The target is a DUF1871 domain-containing protein from Gammaproteobacteria. Its binding site is built from two loop regions and the helical turns next to them, and the binder was a helical miniprotein of 66 residues.

Target sequence: MKTEERRLFKEIASILWNDWDPIGVNDGENDWDDEYDSYVPEIFRLALEGRDASKIARYLSSSIEQNMGLSASLQHDMKIAHKIVEAKVRIFG

Starting binder sequence: SLEKKLEEALKEAEFFEKSKEEANRRLAKIFLIALKRAIKEGDIKEVEVIVKFYLNKFLMIKKMMQ

Backbone model:
């Protein structure tokens, strides 16, 4: 895996844990920083394919609803998706 | 009723918190974290969404144990 790809993969994981956290497990008491790791591969693939933020946001929202049993906010998930697209542009740019 | 389902979900969460399986203990704690946040925000619709999902998940896991 190329250096830029490793950086993006790690940055996606960091964004999901630090900025996304739809369950609220990143509360300073839990060390479950692997809770969202299963979502990183598909987001990484979408970002590398040059998919726009809306496709990433829809995956984030679907994951919240289908896998975590929570109501998703498309507005919030679009903000997270934009952070991911910006990271890809910055790292590969 | 939502109140009855909430009571059942809380009872199942207590059972799962004592499970020997770490995955089950984490599931119970995740439910409680999400539920507490929804209650604190006063979001009754979200409480209903969370309770229905996790009660079903707890009951399905218990069924597989039997």
């Amino acid at each position: 895996m190329k250096t830029e790809e490793r950086r993006l993969f790690k940055e996606i994981a960091s964004i999901l844990w630090n900025d996304w956290d739809p369950i609220g497990v990143n509360d300073g008491e839990n060390d479950w920083d692997d809770e969202y790791d299963s979502y990183v591969p598909e987001i990484f693939r979408l970002a590398l394919e040059g998919r726009d933020a809306s496709k990433i946001a829809r995956y984030l929202s679907s994951s919240i609803e289908q896998n975590m049993g929570l109501s998703a906010s498309l507005q919030h998930d679009m903000k997270i998706a934009h952070k991911i697209v910006e990271a890809k542009v910055r790292i590969f740019g | 009723s939502l109140e009855k389902k909430l009571e059942e979900a809380l009872k199942e969460a207590e059972f799962f918190e004592k499970s020997k399986e770490e995955a089950n203990r984490r599931l119970a704690k995740i439910f409680l974290i999400a539920l507490k946040r929804a209650i604190k925000e006063g979001d009754i619709k979200e409480v209903e969404v969370i309770v229905k999902f996790y009660l079903n998940k707890f009951l399905m896991i218990k069924k597989m144990m039997q």

Every structure and outcome here reflects a computed view of the interface, not a laboratory measurement.

At the start, the binder's second helix lay along one side of the site. Its Arg26 rested on target Trp32 and formed salt bridges with target Asp34 and Glu35. Binder Lys29 and Ile30 also met that tryptophan, while binder Ile30, Ile33 and Arg37 engaged the target loop from Pro22 to Gly24. On the other side, Glu46, Val49, Ile50, Phe53 and Tyr54 of the binder's third helix covered target Met68 to Ser71. Each mutant was made from the best binder so far, the incumbent, and compared with it.

Carrying glutamate 46 to asparagine and tyrosine 54 to phenylalanine, the first mutant was severely impaired in predicted binding. Glu46 had hydrogen bonded to both the backbone and side chain of target Ser71, and Tyr54 to the backbone of target Met68. Asparagine is shorter and phenylalanine lacks the hydroxyl, so either edit could have removed an anchor. No reliable binding mode emerged, and the starting design remained the incumbent.

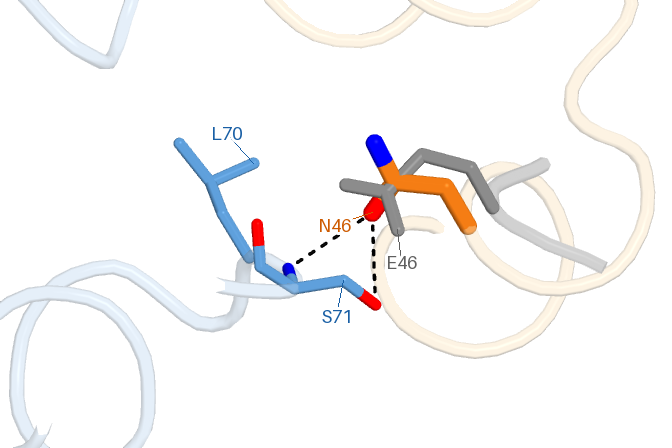
Glutamate 46 to asparagine beside target Leu70 and Ser71, with the old side chain gray, the new one orange and target residues blue. Each close-up shows one of several predicted models, with close polar atoms joined by dashes; a bond that most other predictions lack is treated as absent in the text.

With alanine 34 to valine and lysine 36 to glutamate, binding was expected to increase, and this mutant became the incumbent. Binder Ala34 had only grazed target Ile23 and Leu70, whereas the larger valine packed against both, and binder Phe53 picked up target Asn67. Position 36 had no lasting contact with either charge. Better filling between the hydrophobic target side chains seemed the likely explanation, although the edits were not separated.

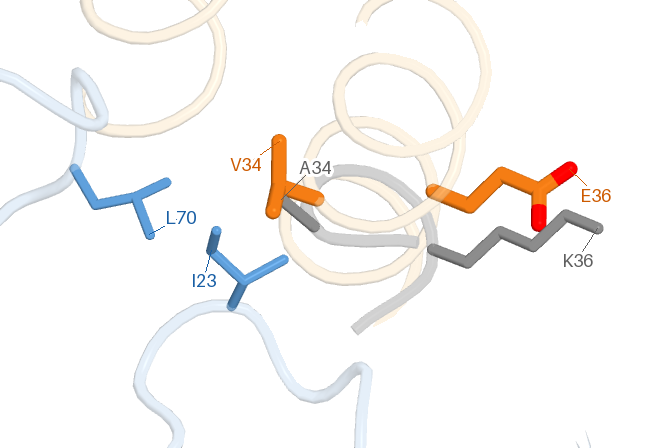
Alanine 34 to valine and lysine 36 to glutamate, with target Ile23 and Leu70.

When arginine 26 to isoleucine was modeled, the complex was greatly destabilized. Arginine suited this spot because it could lie against the ring of target Trp32 while presenting a positive charge to target Asp34 and Glu35. Isoleucine has neither the reach nor the charge, which probably explained why the binder could no longer be placed with confidence.

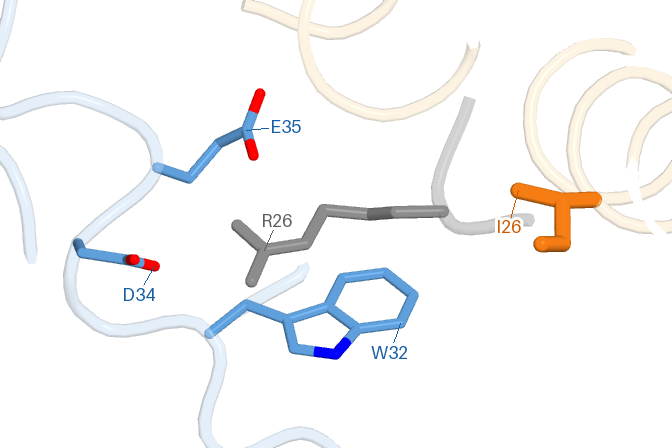
Arginine 26 to isoleucine, overlaid on the earlier pose, with target Trp32, Asp34 and Glu35.

Carrying isoleucine 30 to arginine and isoleucine 50 to threonine, the binder was predicted to attach far less firmly. In the incumbent, Ile30 sat against target Ile23 and Ile50 against target Leu70. Both edits put polar groups into hydrophobic contacts, but without a dependable model of the complex, this mutant could not show which mattered more.

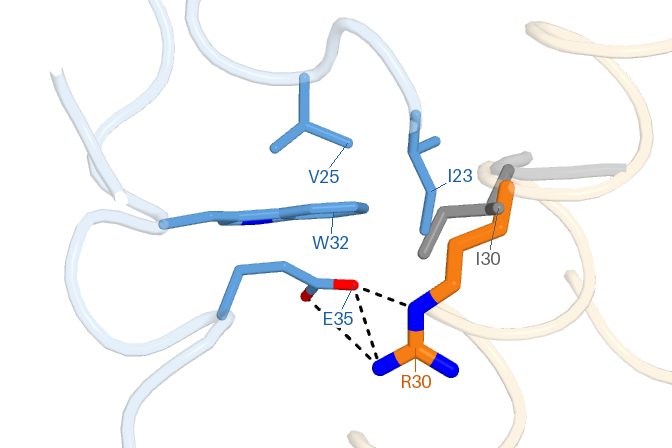
Isoleucine 30 to arginine among target Ile23, Val25, Trp32 and Glu35.

Arginine 37 to valine yielded a binder expected to grip the target much less firmly. Arg37 had hydrogen bonded to the backbone of target Pro22 and Ile23. Loop carbonyls are natural partners for a guanidinium group, and a valine side chain can offer them no hydrogen bond. The binder's orientation became uncertain, suggesting that the arginine had helped to pin it.

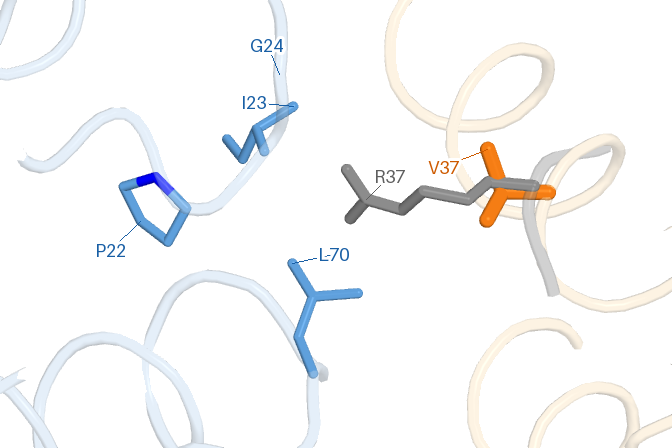
Arginine 37 to valine near target Pro22, Ile23, Gly24 and Leu70.

For isoleucine 50 to threonine with lysine 57 to leucine, the direction of predicted binding was steeply downward. Thr50 let go of target Leu70 and merely brushed Gly69, while Leu57 lost the lysine's faint contact with target Asn67. Packing also lapsed between binder Val34, Glu46 and Tyr54 and their target partners Ile23, Ser71 and Met68. A smaller, more polar residue at 50 may have loosened the whole interface, though the second edit could have contributed.

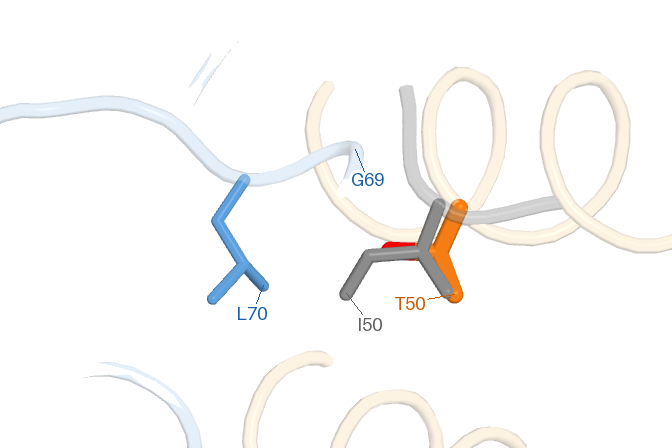
Isoleucine 50 to threonine beside target Gly69 and Leu70.

Carrying isoleucine 30 to arginine alone, the binder was badly impaired in computed binding relative to the incumbent. Where isoleucine had packed against target Ile23, there was now no trustworthy arrangement to inspect. This edit therefore did great harm without any change at 50, perhaps because a long, charged side chain fitted poorly against that hydrophobic partner.

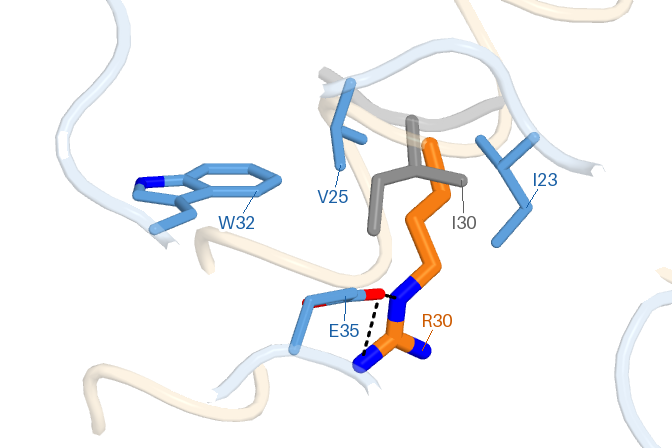
Isoleucine 30 to arginine, with target Ile23, Val25, Trp32 and Glu35.

Once arginine 26 to valine was introduced, binding was expected to fall sharply. Like isoleucine, valine could not reproduce the salt bridges to target Asp34 and Glu35, and no well-defined complex resulted. Simply offering target Trp32 a small hydrophobic neighbor was apparently insufficient.

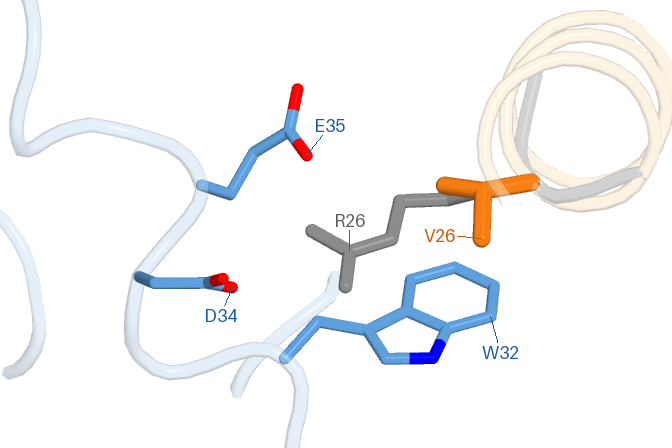
Arginine 26 to valine, overlaid on the earlier pose, with target Trp32, Asp34 and Glu35.

When phenylalanine 53 to histidine and lysine 57 to histidine were modeled together, the complex was destabilized. Phe53 had covered target Gln66 through Gly69. His53 kept most of this and added a hydrogen bond to the backbone of target Asn67, but lost Gln66, and His57 made no persistent contact. Binder Val34 and Glu46 also stopped packing against target Ile23 and Ser71, respectively. The new bond seemingly did not repay the lost packing, whichever edit caused it.

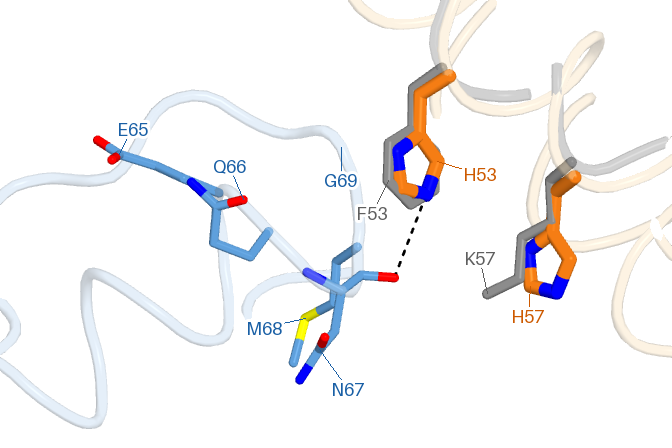
Phenylalanine 53 to histidine and lysine 57 to histidine along target Glu65 to Gly69.

Bearing arginine 26 to isoleucine and glutamate 46 to tryptophan, the binder was predicted to hold on far more weakly. These edits removed the groups that had paired with the target's acidic patch and with its Ser71, and the docking became indeterminate. Since the edit at 26 had been very damaging alone, little could be concluded about the tryptophan.

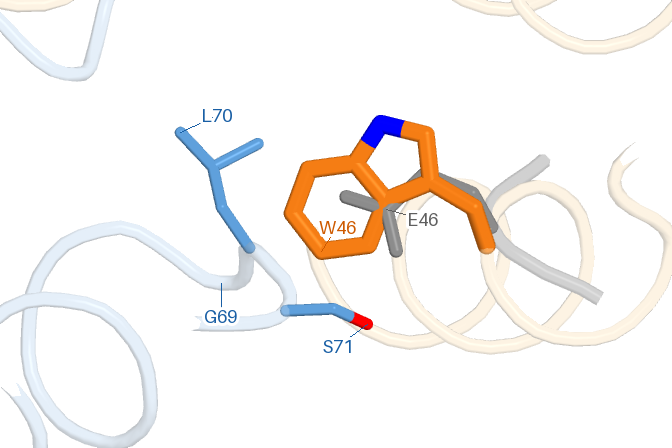
Glutamate 46 to tryptophan, overlaid on the earlier pose, with target Gly69, Leu70 and Ser71.

Leucine 35 to valine gave a binder predicted to grip more firmly, and it became the incumbent, retaining Val34 and Glu36. Neither leucine nor valine at this position in the second helix touched the target consistently, so the contacts did not explain the gain. An effect on the binder's own packing was possible, but only a guess.

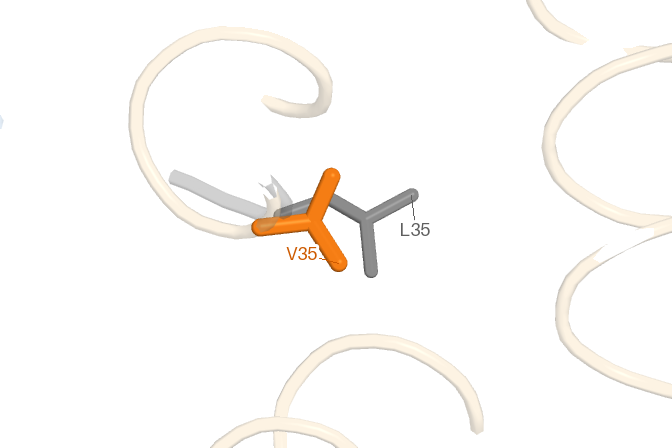
Leucine 35 to valine, with no target residue near enough to be drawn.

For glutamate 46 to alanine with phenylalanine 53 to tryptophan, predicted binding moved strongly downward. Alanine could not keep the hydrogen bonds to target Ser71, and tryptophan brought a larger ring to the surface formed by target Asn67, Met68 and Gly69. Either lost bonding or crowding might have been responsible, and the modeled complex was too uncertain to tell.

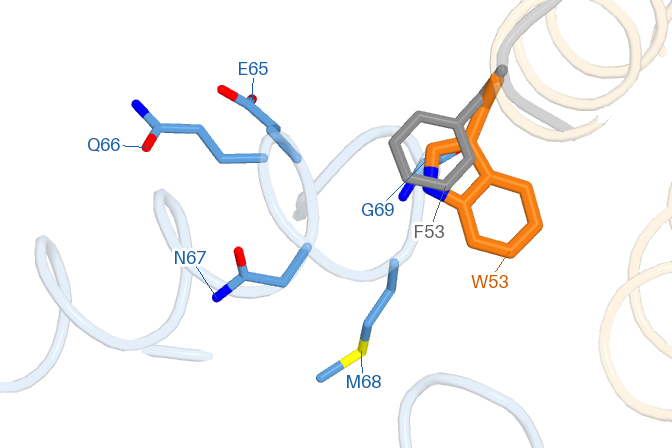
Phenylalanine 53 to tryptophan, overlaid on the earlier pose, along target Glu65 to Gly69.

Carrying isoleucine 50 to lysine, the binder was greatly impaired in predicted binding. The edit placed a charged, flexible chain where a branched hydrocarbon had met target Leu70, and the binder found no convincing seat. Together with the mutants containing Thr50, this suggested that the target leucine needed a nonpolar partner here.

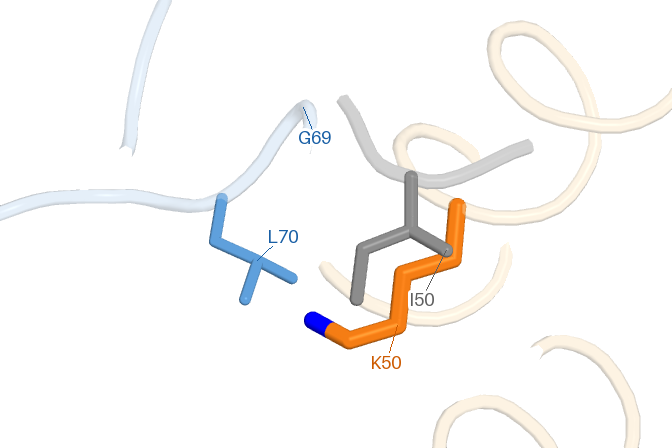
Isoleucine 50 to lysine beside target Gly69 and Leu70.

With valine 49 to alanine, binding was expected to stay about level, and the incumbent was kept. By this stage Val49 only skimmed target Gly69 and Ser71, and alanine made no regular contact at all. Trimming the side chain presumably cost little because the valine had been contributing little.

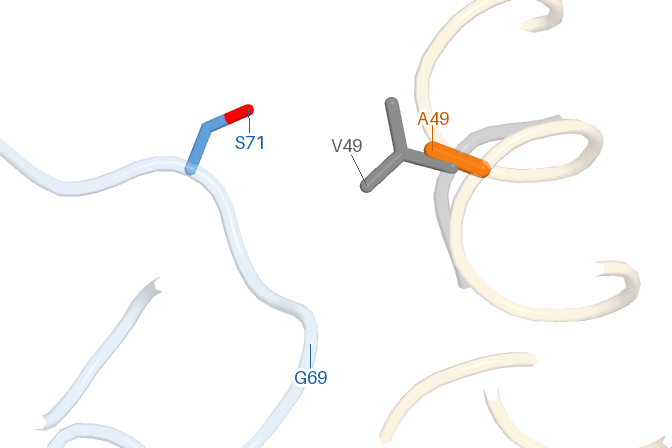
Valine 49 to alanine near target Gly69 and Ser71.

When isoleucine 30 to tyrosine was modeled, the complex became less stable. Tyrosine kept the contact with target Ile23, extended to target Val25, Trp32 and Glu35, and hydrogen bonded to that glutamate, so the contacts alone did not account for the decline. As with arginine, a longer side chain with a polar tip may have incurred strain or a cost of shedding water that isoleucine avoided.

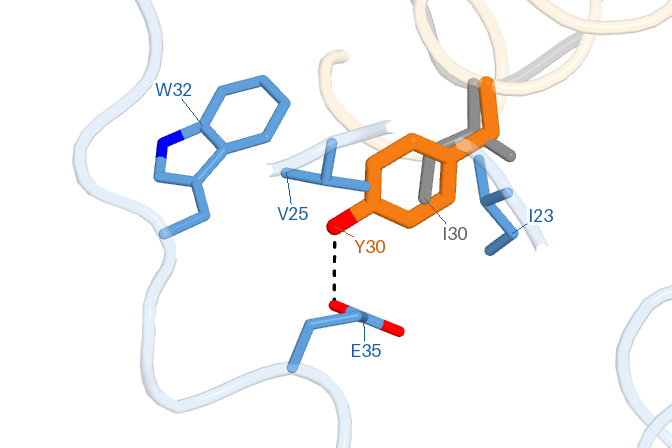
Isoleucine 30 to tyrosine among target Ile23, Val25, Trp32 and Glu35.

Carrying arginine 26 to alanine and arginine 37 to methionine, the binder was expected to attach much less firmly. Alanine gave up the salt bridges to target Asp34 and Glu35, and methionine, although long, could not donate hydrogen bonds to the backbone of target Pro22 and Ile23. No credible binding mode remained, in keeping with the earlier replacement of either arginine alone.

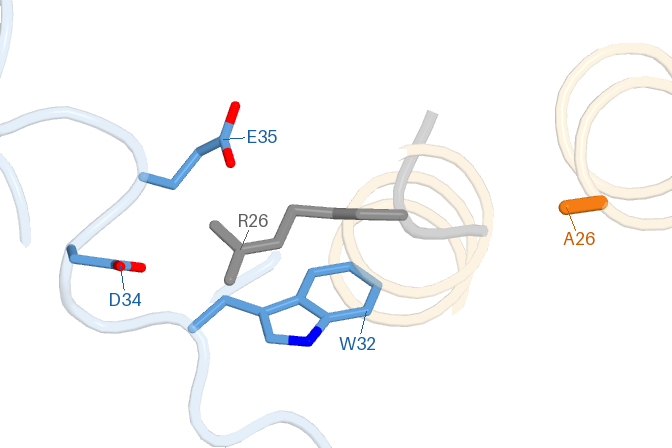
Arginine 26 to alanine, overlaid on the earlier pose, with target Trp32, Asp34 and Glu35.

Glutamate 46 to phenylalanine yielded a binder with a far weaker predicted grip than the incumbent. Earlier edits at 46 had always had a companion, so this one isolated the position. A carboxylate can accept hydrogen bonds from both the backbone and the hydroxyl of target Ser71, which a phenyl ring cannot match. That loss, perhaps with the added bulk, plausibly left the binder without a defined placement.

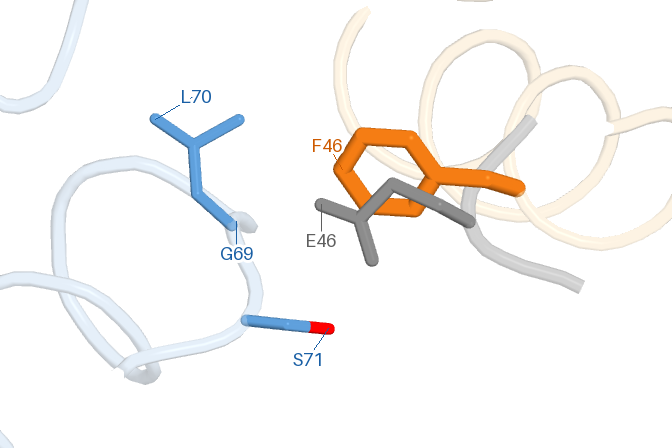
Glutamate 46 to phenylalanine beside target Gly69, Leu70 and Ser71.

For phenylalanine 53 to tyrosine, predicted binding showed essentially no movement, and the incumbent stayed. The ring still lay on target Met68 and Gly69, while packing against target Asn67 gave way to a hydrogen bond with its backbone. This looked like an even trade, and as in the histidine mutant, gaining that bond brought no overall advantage.

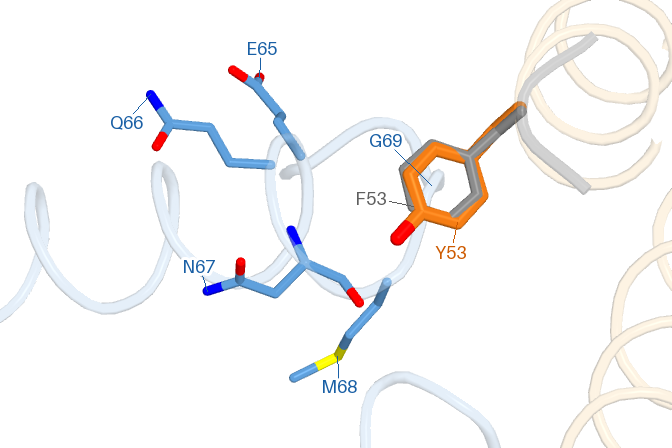
Phenylalanine 53 to tyrosine along target Glu65 to Gly69.

Carrying valine 49 to lysine, the binder was improved in predicted binding and replaced the incumbent. Where valine had made only glancing contact with target Gly69 and Ser71, lysine formed a salt bridge with target Glu65 and packed against target Leu70. Its length probably allowed both, with methylenes against the leucine and the amine at the acid. The residue that had been so costly at 50 here displaced no substantial contact.

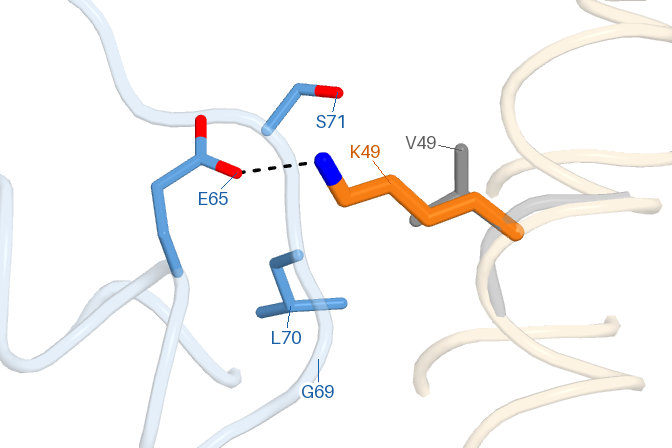
Valine 49 to lysine with target Glu65, Gly69, Leu70 and Ser71.

That mutant was the best design overall, with predicted binding far better than at the start. It carried alanine 34 to valine, leucine 35 to valine, lysine 36 to glutamate and valine 49 to lysine.

Final binder sequence: SLEKKLEEALKEAEFFEKSKEEANRRLAKIFLIVVERAIKEGDIKEVEKIVKFYLNKFLMIKKMMQ

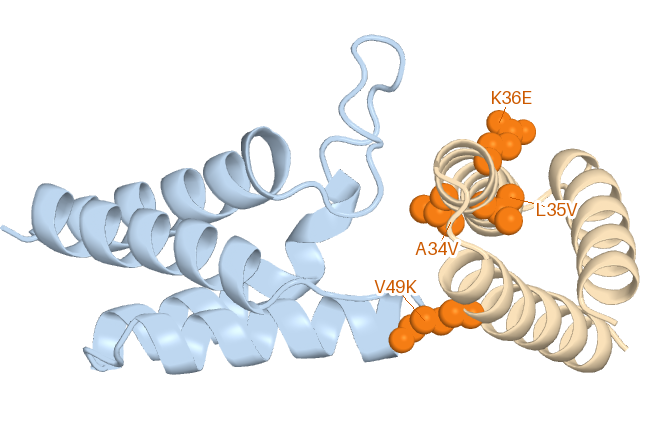
The whole final complex, with the target pale blue, the binder pale orange and side chains that differ from the start as orange spheres.

The predictions favored a compact hydrophobic center facing target Ile23 and Leu70, supplied by binder Ile30, Val34 and Ile50, although Val34 was introduced only together with Glu36. Around it they favored long, charged side chains on the binder with specific partners: Arg26 for target Trp32, Asp34 and Glu35, Arg37 for the backbone of target Pro22 and Ile23, Glu46 for target Ser71, and Lys49 for target Glu65. Phenylalanine or tyrosine at binder position 53 served about equally over target Met68 and Gly69. Binder Tyr54 bonded to the backbone of that methionine but was never edited alone, and binder Val35 helped for reasons the contacts did not reveal.

The predictions disfavored replacing binder Arg26, Arg37 or Glu46 with nonpolar residues, putting a positive charge at 30 or 50, and enlarging 30 to tyrosine. Extra contacts did not by themselves improve modeled binding. The gains came from positions that had been doing little at the interface, with the established anchors left in place.